# Substitutions in a minibinder against lymphocyte antigen 96

Target, lymphocyte antigen 96: MLPFLFFSTLFSSIFTEAQKQYWVCNSSDASISYTYCDKMQYPISINVNPCIELKRSKGLLHIFYIPRRDLKQLYFNLYITVNTMNLPKRKEVICRGSDDDYSFCRALKGETVNTTISFSFKGIKFSKGKYKCVVEAISGSPEEMLFCLEFVILHQPNSN

Starting minibinder: DLLELVKIIKDMNKEELLSFLKQVLKEAAESGNWAFIINFAAFAPAYIDGEVDEEFEKIYDKDEAIFFKSLGKYLFANGASKEEIREAFASQ

Backbone model:
């Protein structure tokens, strides 16, 4: 009786640790995954379907998100690591509040964002290895972090 | 022109080469050329650690590979440490 209870507790801890990665997909040449950063409070769902083939250099992101603030002033801080090499912080303005490219920039607090956007890795050669990007989404004045995701791309060239 | 930059950097000392590396990365970031920065970051550790082979090198643009190799070679010849080079990549 006690051995089975102890064993179940150990498995639960192991499974909890393995489930920190919220999403993963595999393509012919890459494994792509993301987890929440430790400081996350509210959910966001991002789905890359079909999974990205790095040789094609482009893909689609399906986003489901209910923002806790209006998205009209939104930027990302990107913290990129290539294998073990840390790069400088990259700031990307996503929503300026006028003449924005994304319709979700008009989303108000509590509105459902359910949209698909395209993206491209144009110019990146993707040597075999690990490419990590921490995406910190920051909105408003005063500034508040809305979400934070750790993306990992493992380049795994297939032999076929 | 990356090959013209190779000619300029060959006579630099360590401090000049590290400053040049930081400036190139800063200018690429300011111009939004993050593909160049990412490609350099993937190449540079392998070259600095002596792990570049022909197959690894072939996926890069020829002029970029020549530039990355030349800068790494001159940094190493002038006594730059691997840690100094990594710090230059991480700096603003």
């Amino acid at each position: 009786m006690l051995p089975f209870l102890f064993f179940s507790t150990l498995f639960s801890s192991i499974f909890t640790e393995a489930q920190k990665q919220y999403w993963v997909c595999n393509s012919s040449d890459a494994s792509i995954s993301y987890t929440y950063c430790d400081k996350m409070q509210y959910p966001i769902s991002i789905n890359v379907n079909p999974c990205i083939e790095l040789k094609r250099s482009k893909g689609l992101l399906h986003i489901f998100y209910i923002p806790r603030r209006d998205l009209k002033q939104l930027y990302f801080n990107l913290y990129i690591t290539v294998n073990t090499m840390n790069l400088p912080k990259r700031k990307e303005v996503i929503c300026r509040g006028s003449d924005d490219d994304y319709s979700f920039c008009r989303a108000l607090k509590g509105e459902t964002v359910n949209t698909t956007i395209s993206f491209s890795f144009k110019g990146i050669k993707f040597s075999k290895g690990k490419y990590k990007c921490v995406v910190e989404a920051i909105s408003g004045s005063p500034e508040e972090m809305l979400f934070c995701l750790e993306f990992v791309i493992l380049h795994q060239p297939n032999s076929n | 022109d990356l090959l013209e930059l190779v000619k300029i950097i060959k006579d630099m000392n360590k401090e000049e080469l590290l400053s040049f590396l930081k400036q190139v990365l800063k200018e690429a970031a300011e111009s939004g050329n993050w593909a160049f920065i990412i490609n350099f970051a993937a190449f540079a550790p392998a070259y600095i650690d002596g792990e570049v082979d022909e197959e690894f090198e072939k996926i890069y643009d020829k002029d970029e590979a020549i530039f990355f190799k030349s800068l790494g070679k001159y940094l190493f010849a002038n006594g730059a440490s691997k840690e100094e080079i990594r710090e230059a990549f991480a700096s603003q």

All structures and binding outcomes here were predicted by computation, and none was measured.

## Round 1

N39->I/F89->A gave a much poorer predicted binder than the starting design, and it could not be placed reliably on the target. In binder helix 3, N39 had hydrogen-bonded to the backbone of target G123 and K125, which an isoleucine side chain cannot do. In helix 6, alanine removed the ring that had rested against target M85. Either loss could have mattered.

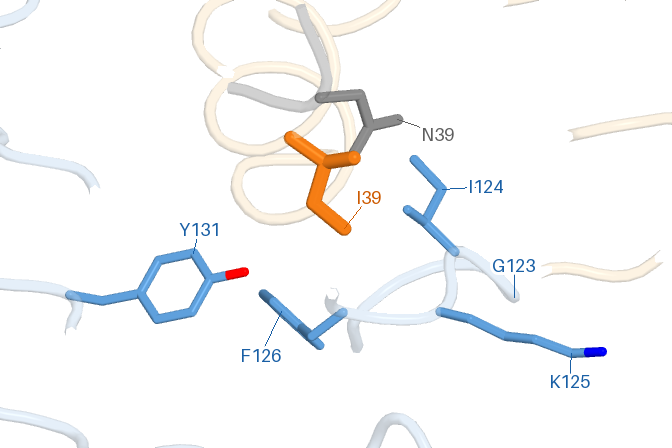
Binder N39->I near target G123, I124 and K125, with the old side chain gray, the new one orange and target residues blue. These views use one predicted model apiece and draw its polar contacts as dashes; the description keeps to bonds found in a majority of the models.

## Round 2

With W34->Q/A42->V, computed binding fell sharply and the binding mode became uncertain. Both positions lie in helix 3. W34 had lain against target P88 and R90, while A42 only grazed target V82, S127 and Y131. Glutamine offers less nonpolar surface than tryptophan, and branched valine may have needed more room than was available.

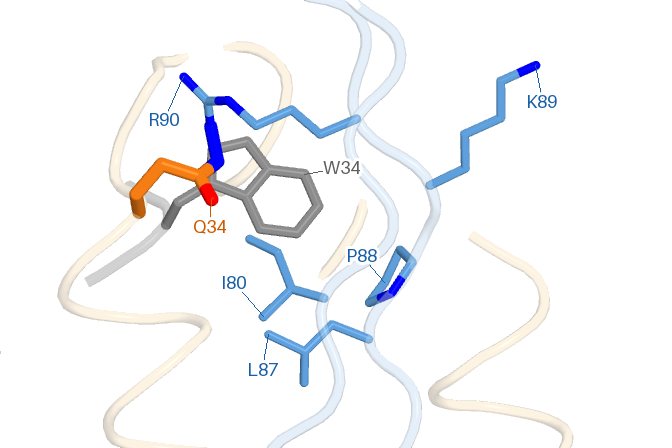
Binder W34->Q near target L87, P88 and R90.

## Round 3

A41->M/D61->Y was a far poorer predicted binder, with no dependable model of the complex. A41, in helix 3, had sat against target V82, whereas binder loop residue D61 had no lasting target contact. Crowding by the longer methionine is plausible, although the tyrosine cannot be excluded.

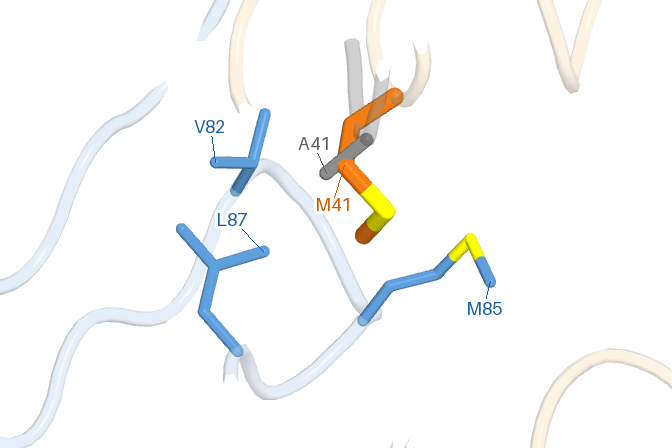
Binder A41->M near target V82, M85 and L87.

## Round 4

A46->H/I48->M raised computed binding, and this design became the parent. Neither helix 3 position had consistently touched the target. H46 still did not, but M48 reached target M85, perhaps because methionine is longer and more flexible than isoleucine. Binder Y60 also gained a hydrogen bond to target S127, so the benefit may have been partly indirect.

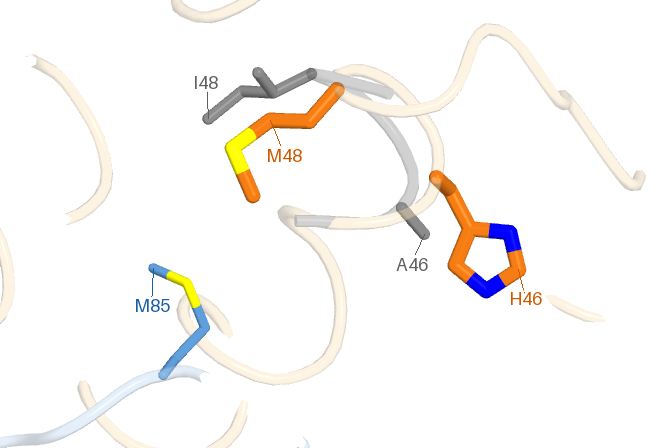
Binder A46->H/I48->M, shown with target M85.

## Round 5

Computed binding dropped steeply with I38->T/F89->L. In the parent's helix 3, I38 touched target I80, I124 and Y131; the smaller, more polar threonine no longer reached I80. L89 kept the phenylalanine's contacts with target M85 and L87 and added N86 and P88, but binder I59 and Y60 lost hold of target S127. A less well filled hydrophobic patch around binder position 38 may have contributed.

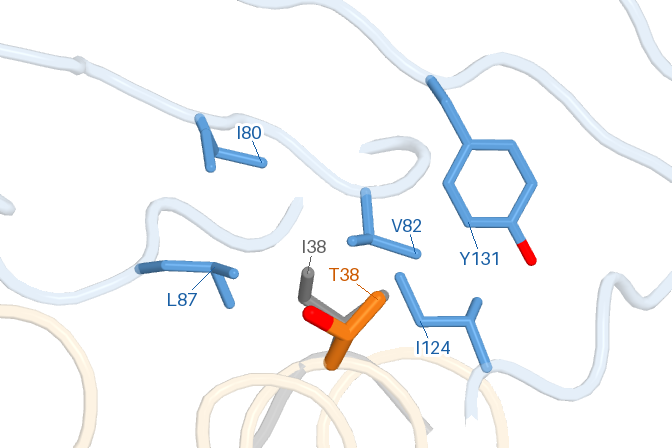
Binder I38->T near target I80, I124 and Y131.

## Round 6

R86->Y/F89->Q also made a much poorer predicted binder. Both new helix 6 side chains still met target M85, but Q89 lacked the phenylalanine's contact with target L87. Binder A90 lost its contact with target N86, including a backbone-to-backbone hydrogen bond. Replacing a flexible, charged side chain with a ring may have unsettled this helix, though the two effects were not separated.

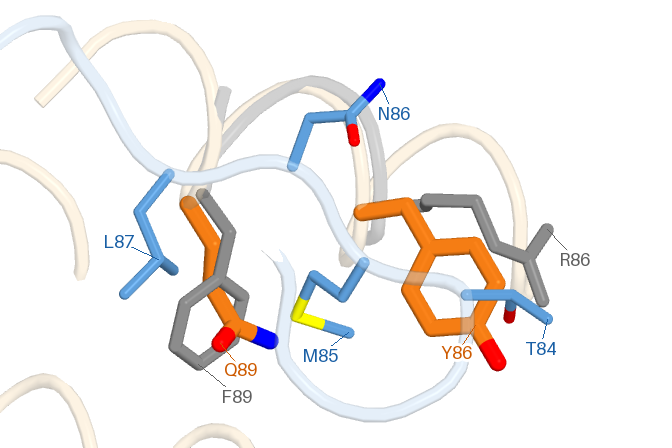
Binder R86->Y/F89->Q near target M85, N86 and L87.

## Round 7

P45->S/F56->H produced a better predicted binder and was carried forward as the parent. P45 had no persistent target contact in the previous parent, whereas S45 touched and hydrogen-bonded to target N83. Nearby, binder H46 gained a hydrogen bond to the backbone of target K128. In helix 4, H56 only brushed target S127, where phenylalanine had made firmer contact. Removing proline may have let helix 3 settle differently, but neither substitution was tested alone.

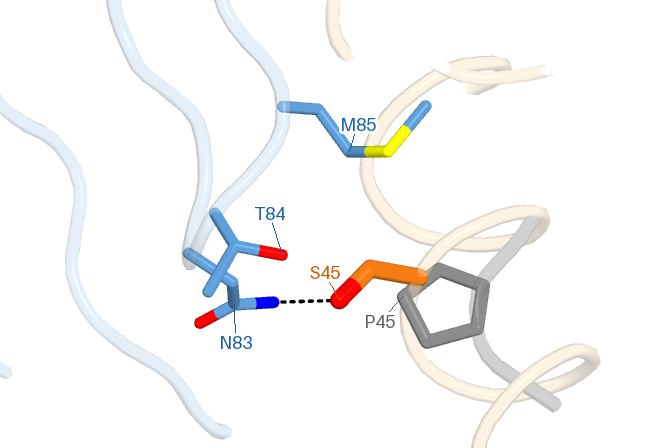
Binder P45->S near target N83, T84 and M85.

## Round 8

After I38->L/A42->Y, computed binding went far down. L38 kept target I124 but exchanged I80 and Y131 for L87. Y42 left target Y131 for V82, S127 and K128, hydrogen-bonding to the K128 backbone. Meanwhile, binder N39 lost its hydrogen bonds to the backbone of target G123 and K125. The altered shapes probably displaced helix 3, costing more than the new contacts supplied.

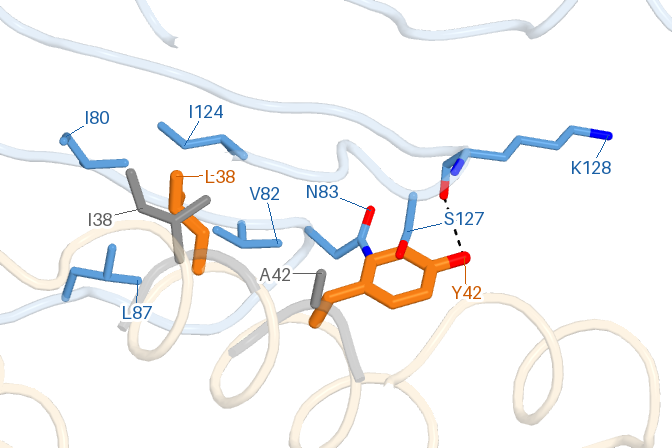
Binder I38->L/A42->Y near target I80, V82, I124 and K128.

## Round 9

A44->E/S45->T left computed binding about level, so the parent stayed. In helix 3, E44 skimmed target M85 as alanine had. Threonine preserved serine's hydroxyl and the hydrogen bond to target N83, and also touched M85. Binder M48 lost its M85 contact without evident cost.

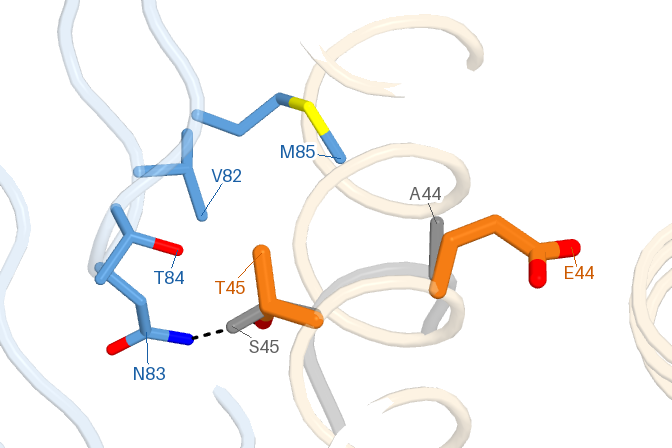
Binder A44->E/S45->T near target N83 and M85.

## Round 10

S45->Y/R86->K was a comparable predicted binder and was not kept. Y45 spread along target N83, T84 and M85 without serine's hydrogen bond, suggesting that this bond was dispensable or replaceable by nonpolar contact. K86, long and positively charged like arginine, maintained the contact with target M85.

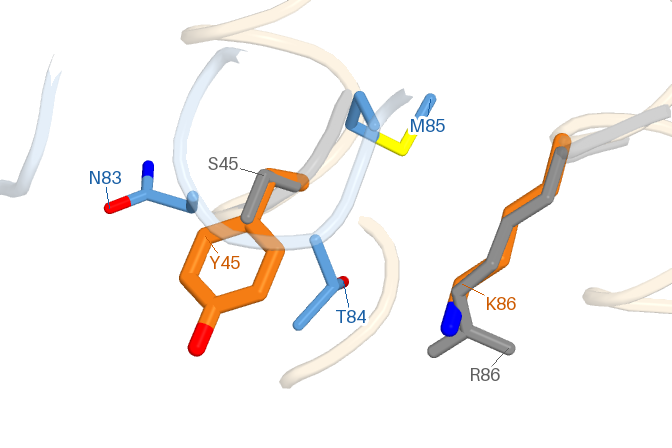
Binder S45->Y/R86->K near target N83, T84 and M85.

## Round 11

Computed binding hardly moved with W34->I/N78->K, and the parent was retained. I34 kept tryptophan's contact with target R90 but not L87, while binder A35 gained target I124. Position 78, in helix 5, made no stable target contact with either side chain. A smaller hydrophobic residue therefore seemed adequate at binder position 34.

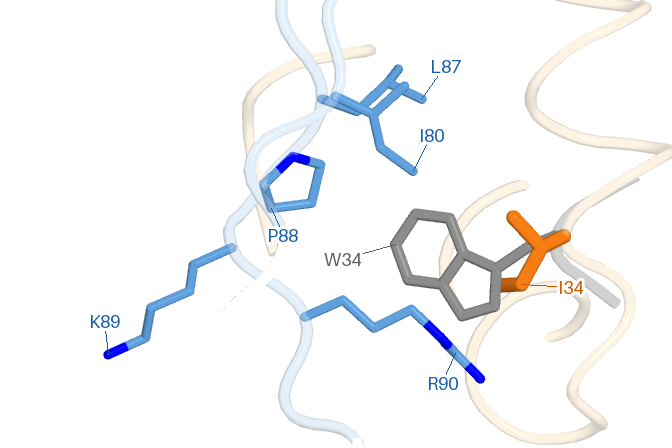
Binder W34->I near target L87, P88 and R90.

## Round 12

A35->S/F89->S made little difference to computed binding and was set aside. S35, in helix 3, added target I124 to alanine's contact with G123. S89 only skirted target M85 through P88, and binder A90 lost its backbone hydrogen bond to target N86. Neither that bond nor the ring appeared essential here, shifting suspicion toward the substitutions at binder positions 39, 38 and 86 in rounds 1, 5 and 6.

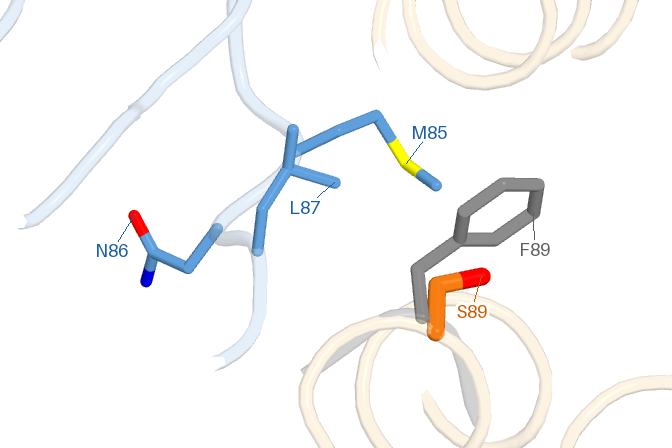
Binder F89->S near target M85, N86 and L87.

## Round 13

A35->V/I37->M gave a similar predicted binder, leaving the parent in place. V35 touched target I124 as well as G123, and the contact at binder position 37 moved from target L87 to P88. This part of helix 3 apparently accepted different nonpolar shapes without benefiting from them.

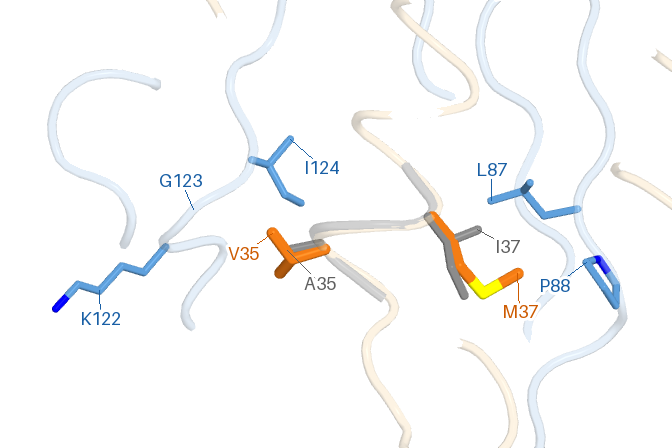
Binder A35->V/I37->M near target L87, P88, G123 and I124.

## Round 14

A42->N/R86->W sent computed binding sharply down. Alanine had simply rested against target Y131; asparagine also reached V82 and hydrogen-bonded to S127, Y131 and the K125 backbone. However, binder I38 lost target I80 and Y131, and binder W34 lost target L87. W86 still touched target M85. The new polar contacts may have come at the expense of hydrophobic fit, although tryptophan could share the blame.

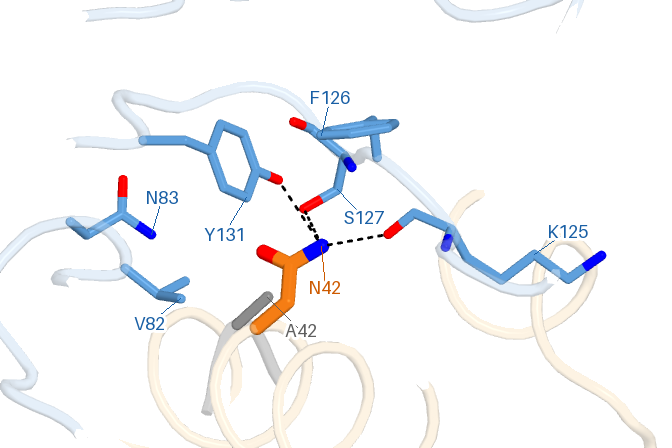
Binder A42->N near target V82, K125, S127 and Y131.

## Round 15

With H46->A/D49->N, computed binding was essentially unchanged, and the parent stood. Alanine gave up histidine's hydrogen bond to the backbone of target K128, while binder position 49, also in helix 3, remained without a regular target contact. That bond seemed to contribute little.

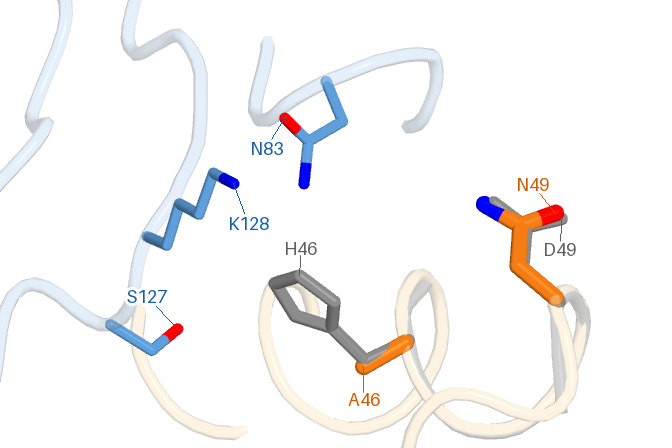
Binder H46->A/D49->N near target N83, S127 and K128.

## Round 16

A41->L/H56->L was a much poorer predicted binder, and no trustworthy arrangement on the target emerged. A41 had nestled against target V82 and M85, while H56 made only glancing contact with target S127. As in round 3, a larger side chain at binder position 41 may not have fitted, though it again came with another substitution.

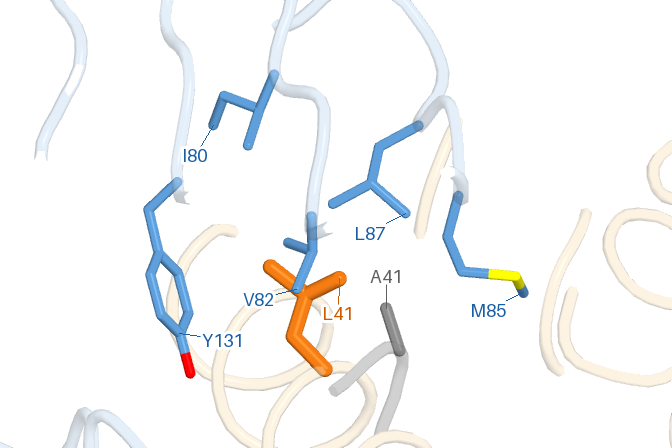
Binder A41->L, with the variant overlaid on the parent's pose, near target V82, M85 and L87.

## What the target wants from a binder

The best design came from round 7. It carried P45->S/A46->H/I48->M/F56->H and was a far better predicted binder than the starting design, with a confidently modelled interface.

Final minibinder: DLLELVKIIKDMNKEELLSFLKQVLKEAAESGNWAFIINFAAFASHYMDGEVDEEHEKIYDKDEAIFFKSLGKYLFANGASKEEIREAFASQ

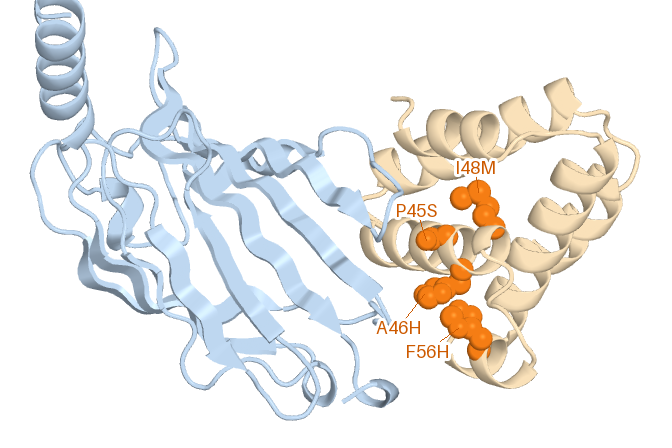
The final complex, with the target pale blue, the binder pale orange and side chains differing from the start as orange spheres.

Because substitutions came in pairs, preferences at single positions are inferences. The predictions favor a closely fitting helix 3, with binder I38 against target I80, I124 and Y131, and binder N39 hydrogen-bonding to the backbone of target G123 and K125. They favor alanine at binder position 41, against target V82 and M85, and at 42, against target Y131.

Around that core, the predictions allow more variety. Binder position 34, beside target R90, accepted tryptophan or isoleucine. Position 45, beside target N83, accepted serine, threonine or tyrosine in place of proline. Binder M48, R86 and F89 surrounded target M85, with lysine also acceptable at 86 and serine at 89. Binder I59 and Y60 lay against target K125 and S127.

The predictions argue against enlarging binder A41 or A42, reshaping I38, removing the amide of N39, or placing an aromatic ring at binder position 86. They also discourage adding hydrogen bonds where doing so disturbs the hydrophobic fit of helix 3.